Biochemist: The target is an excisionase family DNA binding domain-containing protein from Pseudomonadota: MNQQHLQRGAQPPQSDLLTTEQAAAYLGVKPRSLEVWRCVGRYGLPYLKVGRLVRYRQSDLDAFLERNVRVDHAA

The starting antibody Fv, numbered sequentially along each chain, is: VH: EVQLQQSGPELVKPGASVKMSCKASGYTFTSYTMHWVKQKPGQGLEWIGFIETASGNEKYNEKFKGKATLTSDKSSSTAYMELSSLTSKDSAVYYCARLSEDDDLQAYWGQGTTLTVSS VL: DVLMTQTPLSLPVSLGDQASISCRSSQSLLDDDDDNMLEWYLQKPGQSPKLLIYKASNRASGVPDRFSGSGSGTDFTLKISRVEAEDLGVYYCFQTQHKTLTFGGGTKLEIK

The predicted pose of the binder on its target:
Amino acid sequence: MNQQHLQRGAQPPQSDLLTTEQAAAYLGVKPRSLEVWRCVGRYGLPYLKVGRLVRYRQSDLDAFLERNVRVDHAA
Amino acid sequence: EVQLQQSGPELVKPGASVKMSCKASGYTFTSYTMHWVKQKPGQGLEWIGFIETASGNEKYNEKFKGKATLTSDKSSSTAYMELSSLTSKDSAVYYCARLSEDDDLQAYWGQGTTLTVSS
Amino acid sequence: DVLMTQTPLSLPVSLGDQASISCRSSQSLLDDDDDNMLEWYLQKPGQSPKLLIYKASNRASGVPDRFSGSGSGTDFTLKISRVEAEDLGVYYCFQTQHKTLTFGGGTKLEIK
Repeated sequence: MNQQHLQRGAQPPQSDLLTTEQAAAYLGVKPRSLEVWRCVGRYGLPYLKVGRLVRYRQSDLDAFLERNVRVDHAA
Repeated sequence: EVQLQQSGPELVKPGASVKMSCKASGYTFTSYTMHWVKQKPGQGLEWIGFIETASGNEKYNEKFKGKATLTSDKSSSTAYMELSSLTSKDSAVYYCARLSEDDDLQAYWGQGTTLTVSS
Repeated sequence: DVLMTQTPLSLPVSLGDQASISCRSSQSLLDDDDDNMLEWYLQKPGQSPKLLIYKASNRASGVPDRFSGSGSGTDFTLKISRVEAEDLGVYYCFQTQHKTLTFGGGTKLEIK
């Protein structure tokens, strides 16, 4: 009863793919900002097209954040 | 130092295709999009499109769909633009550019590639 | 497409004069962070365009402080407080907020 229903009710693991809304939340920006960035070529943040759907790899979001890290060392 | 070095001038006949290049140096090529811009002699600037160099995703000004094809090669840090079915209206200088982003203090433009389409 | 209208088309000046160039967009250039995604470029004869101003009012690296940008939304102005010979050329505004990126038609700054 519950084992197959739980597997069907639980999404298949989307190991490192995020929707625009999930990626925006992860980056701390608005989803519309990511939509604009894709349209105008701002920041070079990679995305995948799965049919008409847009997905972001977690690894690409992490690499984007790493490019933007400012390292402050305790003086 | 960031540099965009474009391929040399092209003289071609109507109906042919041409592929020009833009070699990037001084920065991580795959971290930035590459834009292309057209300028006819004595005229203004017209945006053609861009390529996201990490993914290969591309967007075009509708005016240039079917005319321009943008590609890139990560291993050589080089962006390419192919122009097809050339006519005299395609005679122009073509620029590649890495545009300003966030609080960037600069944008970077190639020196331009002059294309002359002549019978 | 966002129409970018520059005025004047030609601006003759004497060296040392103030110059003022207008750019009007057919749609707001504000992004979600209230930044105006409007740039100003100078193209000197025989050269590639060079960035002067980004986000409407910020000077690019190495740009003299006699250049200033202002405006918001749909109305933008570039001012040059004291024109020097090296400032001659064509000025373009450029929007990067909407799908098809668009330049203004250009304003030629030339000496009387």

Structural biologist: Every structure and outcome here reflects a computed view of the interface, not a laboratory measurement.

Biochemist: Does heavy-chain E101Q/D104G improve affinity?

Structural biologist: Yes, predicted affinity improves, and this design becomes the incumbent. In CDR-H3, Q101 still rests against target Y43 but loses the glutamate's hydrogen bond to its backbone. Position 104 has no steady contact either way. Light-chain D31 gains a salt bridge to target R42. Removing acids may let the loops settle differently, though neither edit is isolated.

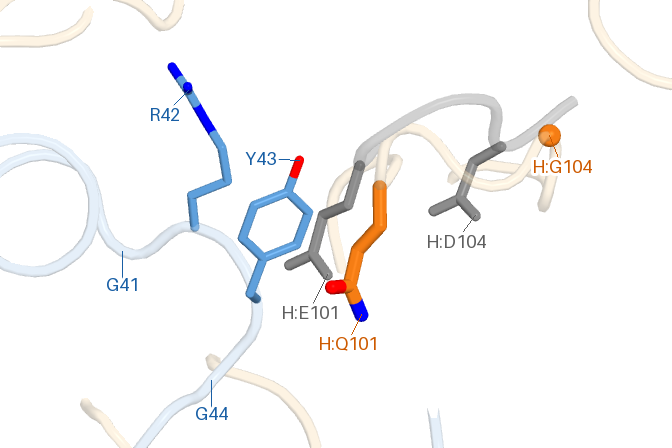
Heavy-chain E101Q/D104G beside target G41, R42, Y43 and G44, with old side chains gray, new ones orange and target residues blue. Throughout, dashed lines are the polar contacts of just the one model drawn; the text counts only contacts that most of the models share.

Biochemist: Heavy-chain F50L with light-chain D32L: gain, loss, or wash?

Structural biologist: A large predicted loss, with no reliable docking. In the incumbent, F50 of CDR-H2 covers target C39, V40 and G41, while D32 of CDR-L1 meets target K30 and R32 and hydrogen-bonds to S33. Leucine offers neither the flat ring nor an acid suited to that basic patch.

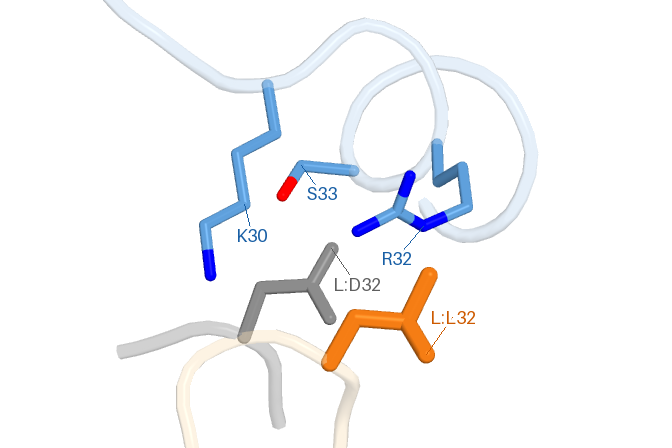
Light-chain D32L near target K30, R32 and S33.

Biochemist: Is heavy-chain Y32F/F50I likely to strengthen binding?

Structural biologist: No, it probably weakens it greatly, and no convincing complex emerges. Y32 in CDR-H1 only grazes target G44, so I suspect F50I more: branched isoleucine may fit poorly where the ring lay.

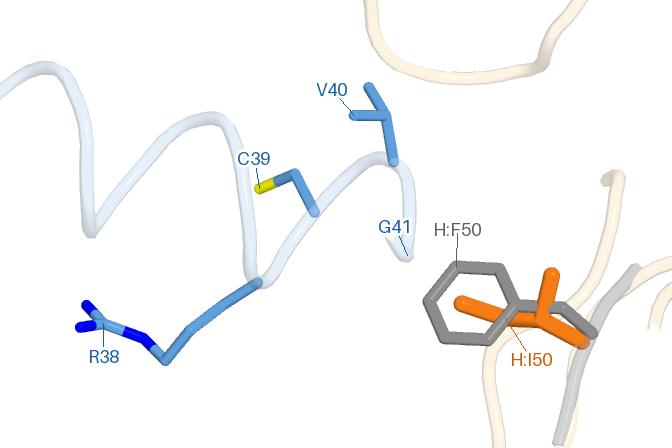
Heavy-chain F50I near target R38, C39, V40 and G41.

Biochemist: With heavy-chain S31E and light-chain L101G, does the binder hold on as well?

Structural biologist: No, it is predicted to hold less well. E31 in CDR-H1 touches target R67 as serine did, forming no salt bridge. Glycine in CDR-L3 gives up leucine's hydrophobic contact with target V40, a plausible cost even though heavy-chain H35 now reaches target G41.

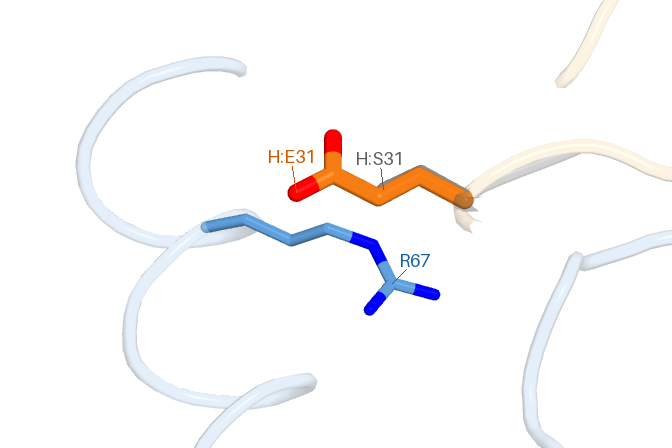
Heavy-chain S31E near target R67.

Biochemist: Would you expect heavy-chain F50M with light-chain M37S to help engagement?

Structural biologist: No, it should hinder it badly. M50 keeps target V40 and G41 but loses C39. In CDR-L1, S37 trades packing on target R42 for a hydrogen bond. Heavy-chain K59 and light-chain K99 pick up C39, and heavy-chain Q101 bonds to the R42 backbone, apparently without compensating.

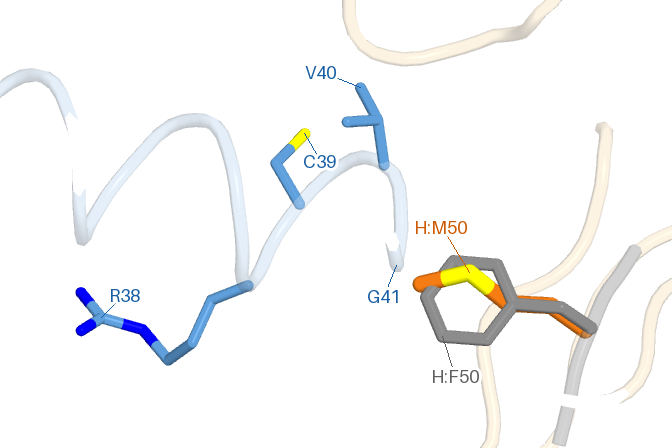
Heavy-chain F50M near target R38, C39, V40 and G41.

Biochemist: Does light-chain T96E/L101F raise affinity?

Structural biologist: No, predicted affinity drops sharply, and the placement is uncertain. T96 in CDR-L3 binds target R42 through its backbone, so an acid there need not help. Phenylalanine may be too bulky for leucine's spot against target V40.

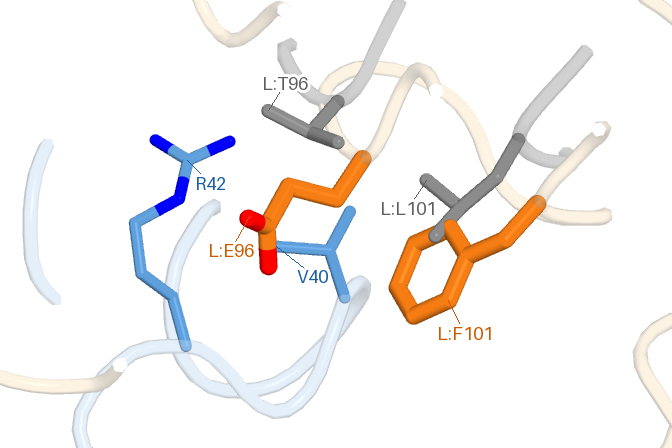
Light-chain T96E/L101F near target V40 and R42.

Biochemist: Quick check on heavy-chain S31G with light-chain D31E: gain, loss, or wash?

Structural biologist: A predicted loss. G31 merely brushes target Y43, G44 and R67, where serine sat against R67. Light-chain E31, in CDR-L1, keeps the R42 salt bridge and adds a hydrogen bond to target W37. The weakened R67 contact may outweigh that addition.

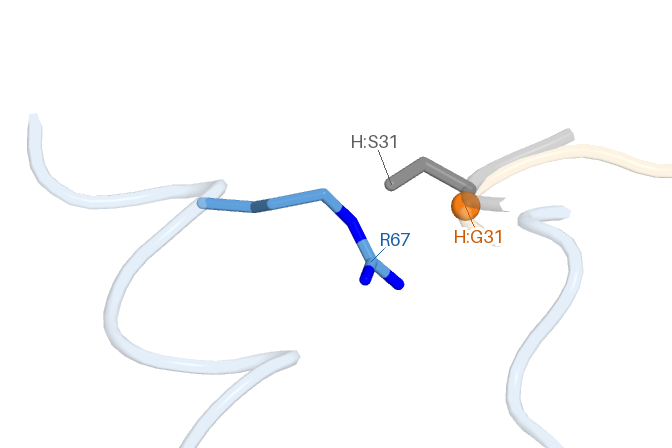
Heavy-chain S31G near target R67.

Biochemist: Is heavy-chain T33N/A54G likely to tighten binding?

Structural biologist: No, it probably loosens it. N33 in CDR-H1 keeps threonine's packing and hydrogen bond at target G41 and adds a bond to the Y43 backbone. Heavy-chain H35 also reaches G41, and light-chain K99 reaches C39. But G54 in CDR-H2 lacks the methyl that met target P46, which may matter more.

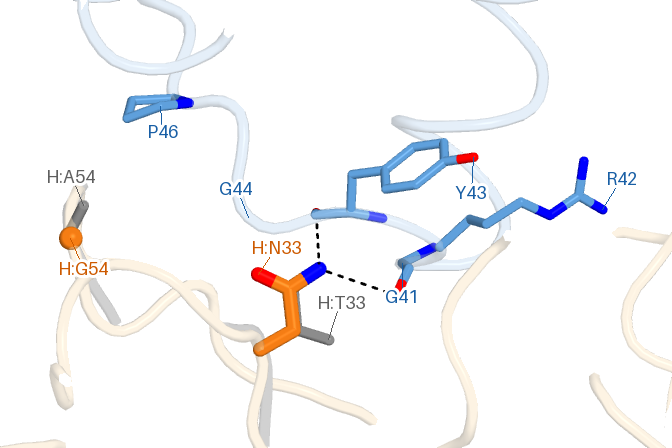
Heavy-chain T33N/A54G near target G41, R42, Y43, G44 and P46.

Biochemist: Does the heavy-chain S31T/F50W variant grip as well as the incumbent?

Structural biologist: No, its modelled grip is far weaker. T31 still touches target R67. W50 retains the old ring's contacts, extends to target R38 and hydrogen-bonds to the C39 backbone, while heavy-chain E52 loses target Y47. The larger ring may displace its neighbours.

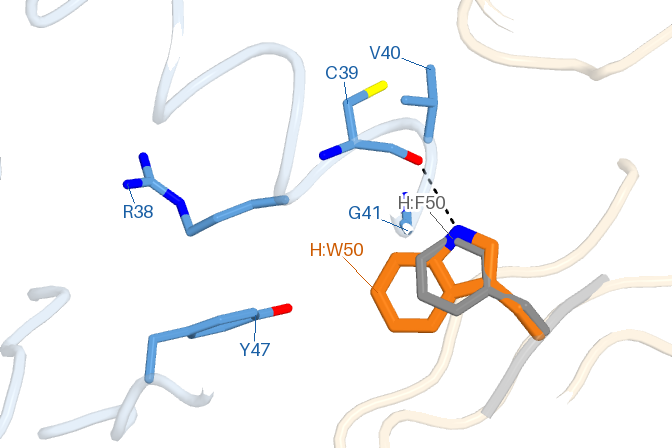
Heavy-chain F50W near target R38, C39, V40, G41 and Y47.

Biochemist: Should heavy-chain S31D/F50W/N57Q/D102W help the binder engage?

Structural biologist: No, engagement should suffer greatly. D31 adds a salt bridge and a hydrogen bond to target R67. W50 again reaches R38 and bonds to the C39 and V40 backbone. Q57 in CDR-H2 keeps asparagine's contacts with target Y47 and adds a side-chain bond, and W102 in CDR-H3 lies against target Y43 as aspartate did. These contacts hardly explain the drop, though heavy-chain E52 again loses Y47.

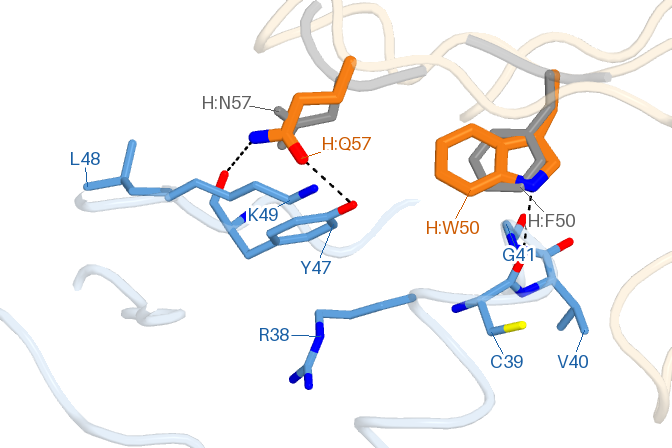
Heavy-chain F50W/N57Q near target R38, C39, V40, G41, Y47, L48 and K49.

Biochemist: Does affinity improve with light-chain T96N/L101F?

Structural biologist: No, computed affinity falls steeply, without a trustworthy arrangement. A neutral residue at 96 fares like the acid, which turns suspicion toward the shared L101F, although threonine may matter too.

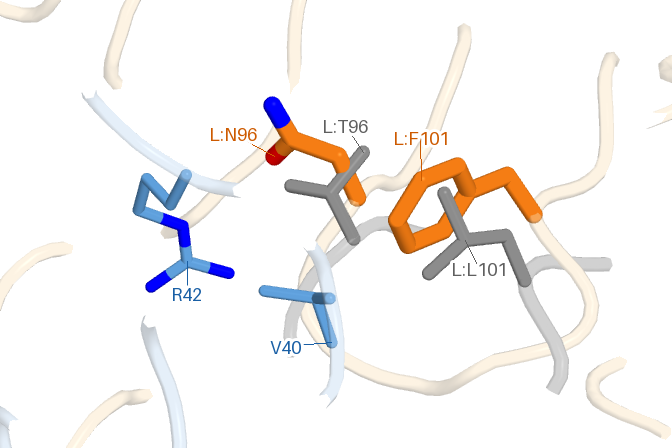
Light-chain T96N/L101F near target V40 and R42.

Biochemist: Heavy-chain Y32Q/F50L/D103S with light-chain L101V: gain, loss, or wash?

Structural biologist: A heavy predicted loss, with no dependable binding mode. Y32 and CDR-H3's D103 have little or no target contact in the incumbent. The other edits shrink side chains that both meet target V40, so lost hydrophobic cover is my guess.

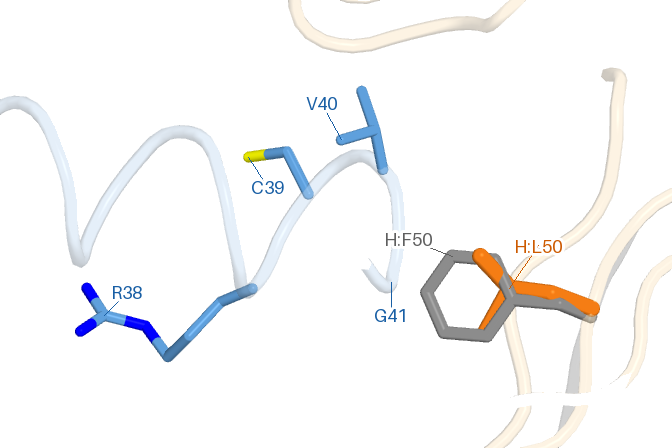
Heavy-chain F50L near target R38, C39, V40 and G41.

Biochemist: Is heavy-chain Q101M with light-chain H98L likely to strengthen binding?

Structural biologist: No, it probably weakens it. M101 shifts from target Y43 to R42, while light-chain 98, in CDR-L3, only skims target V40 either way. Light-chain K99 gains target C39. Leaving the Y43 ring may be the cost.

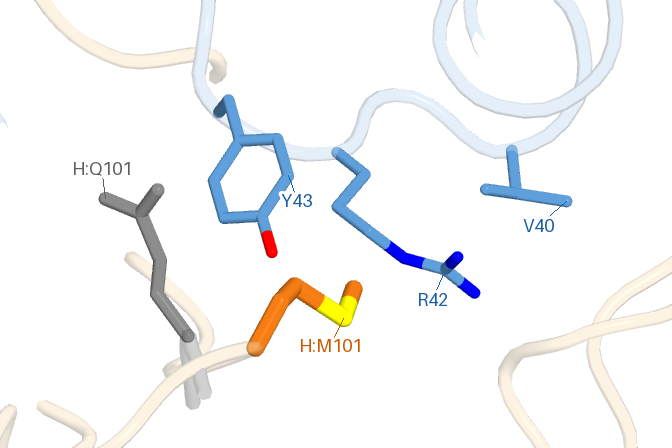
Heavy-chain Q101M near target V40, R42 and Y43.

Biochemist: Does light-chain Q97V/L101F hold the target as well?

Structural biologist: No, the predicted hold is much poorer, with no credible docking. Valine cannot supply the side-chain hydrogen bond that Q97 in CDR-L3 makes to target R42. L101F has now accompanied this result with different partners, suggesting crowding near V40.

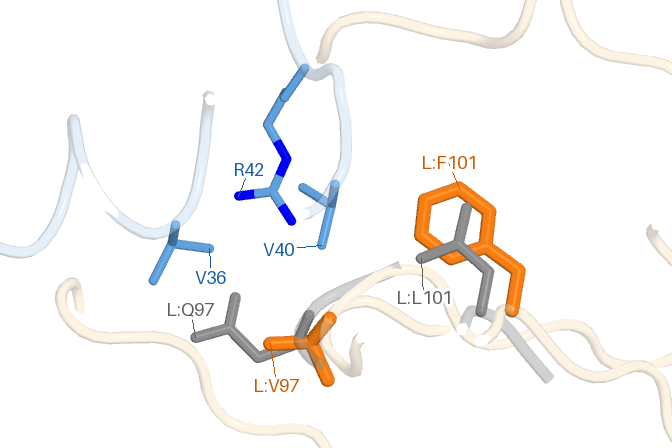
Light-chain Q97V/L101F near target V36, V40 and R42.

Biochemist: Would you expect heavy-chain S31Y/S55D/L99N/S100K to aid engagement?

Structural biologist: Yes, it should help, and this becomes the incumbent. Y31 lays an aromatic ring against target R67. In CDR-H2, S55 scarcely reached target P46 and Y47, whereas D55 forms a salt bridge with target R57, albeit near the like-charged D60. N99 and K100 in CDR-H3 newly graze target R42, and heavy-chain E52 loses Y47. No single edit can take the credit.

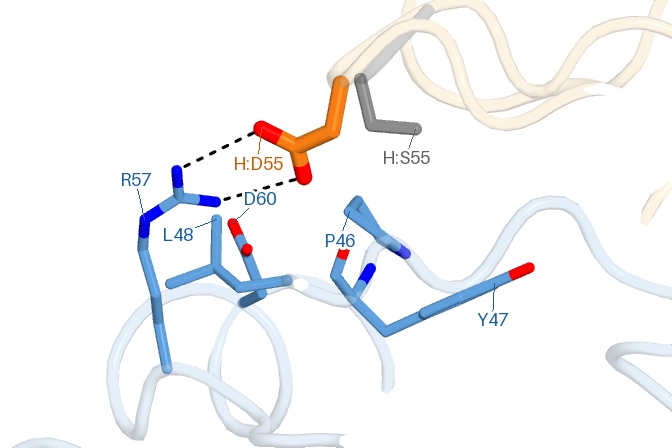
Heavy-chain S55D near target P46, Y47, L48, R57 and D60.

Biochemist: Does heavy-chain E52N with light-chain M37R improve affinity?

Structural biologist: Yes, predicted affinity improves, and both edits are kept. In CDR-H2, N52 exchanges glutamate's contact with target P46 for a hydrogen bond to the L45 backbone. Heavy-chain D55 leaves target R57 and D60 for P46, and heavy-chain N99 bonds to the R42 backbone. R37 packs against R42 as methionine did, despite their like charges. Better backbone pairing may explain the gain, but the edits are not separated.

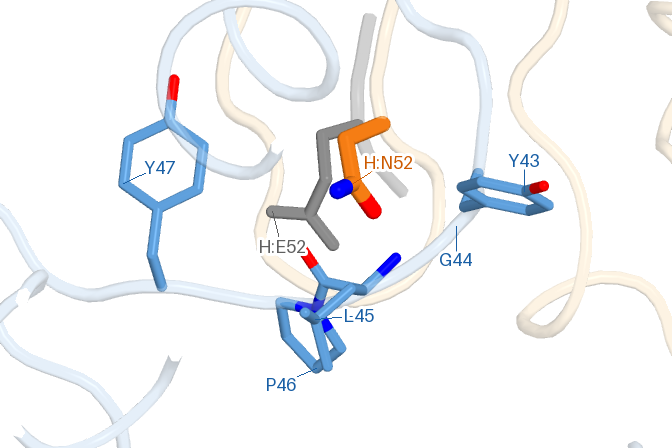
Heavy-chain E52N near target Y43, G44, L45, P46 and Y47.

Biochemist: Which design is best overall?

Structural biologist: That last one, carrying heavy-chain S31Y/E52N/S55D/L99N/S100K/E101Q/D104G and light-chain M37R. It is predicted to bind far better than the start, with a confidently modelled interface: VH: EVQLQQSGPELVKPGASVKMSCKASGYTFTYYTMHWVKQKPGQGLEWIGFINTADGNEKYNEKFKGKATLTSDKSSSTAYMELSSLTSKDSAVYYCARNKQDDGLQAYWGQGTTLTVSS VL: DVLMTQTPLSLPVSLGDQASISCRSSQSLLDDDDDNRLEWYLQKPGQSPKLLIYKASNRASGVPDRFSGSGSGTDFTLKISRVEAEDLGVYYCFQTQHKTLTFGGGTKLEIK

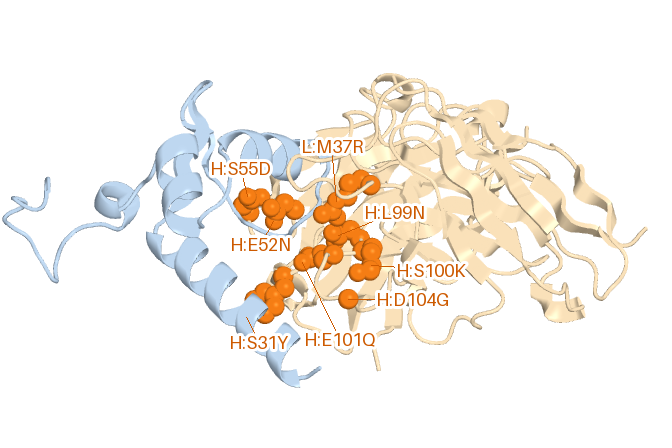
The whole final complex, with the target pale blue, the binder pale orange and side chains that differ from the start as orange spheres.

Biochemist: So what does this target want from a binder?

Structural biologist: The predictions favor a snug hydrophobic fit around target C39, V40 and G41, supplied by heavy-chain F50 and light-chain L101. Every design replacing either fares worse, though always alongside other edits.

Along the target loop from G41 to Y47, they favor compact polar side chains that hydrogen-bond to backbone: heavy-chain T33, N52, D55, N57 and N99. Heavy-chain A54 supplies a methyl against P46, Q101 and D102 meet Y43, and Y31 covers R67. On the light chain, acidic D31 and D32 pair with target R42 and R32, while Q97 and the T96 backbone hydrogen-bond to R42.

They argue against resizing those hydrophobic anchors, putting glycine where a side chain packs, or trusting extra contacts alone, since several designs add hydrogen bonds and are still predicted to bind worse.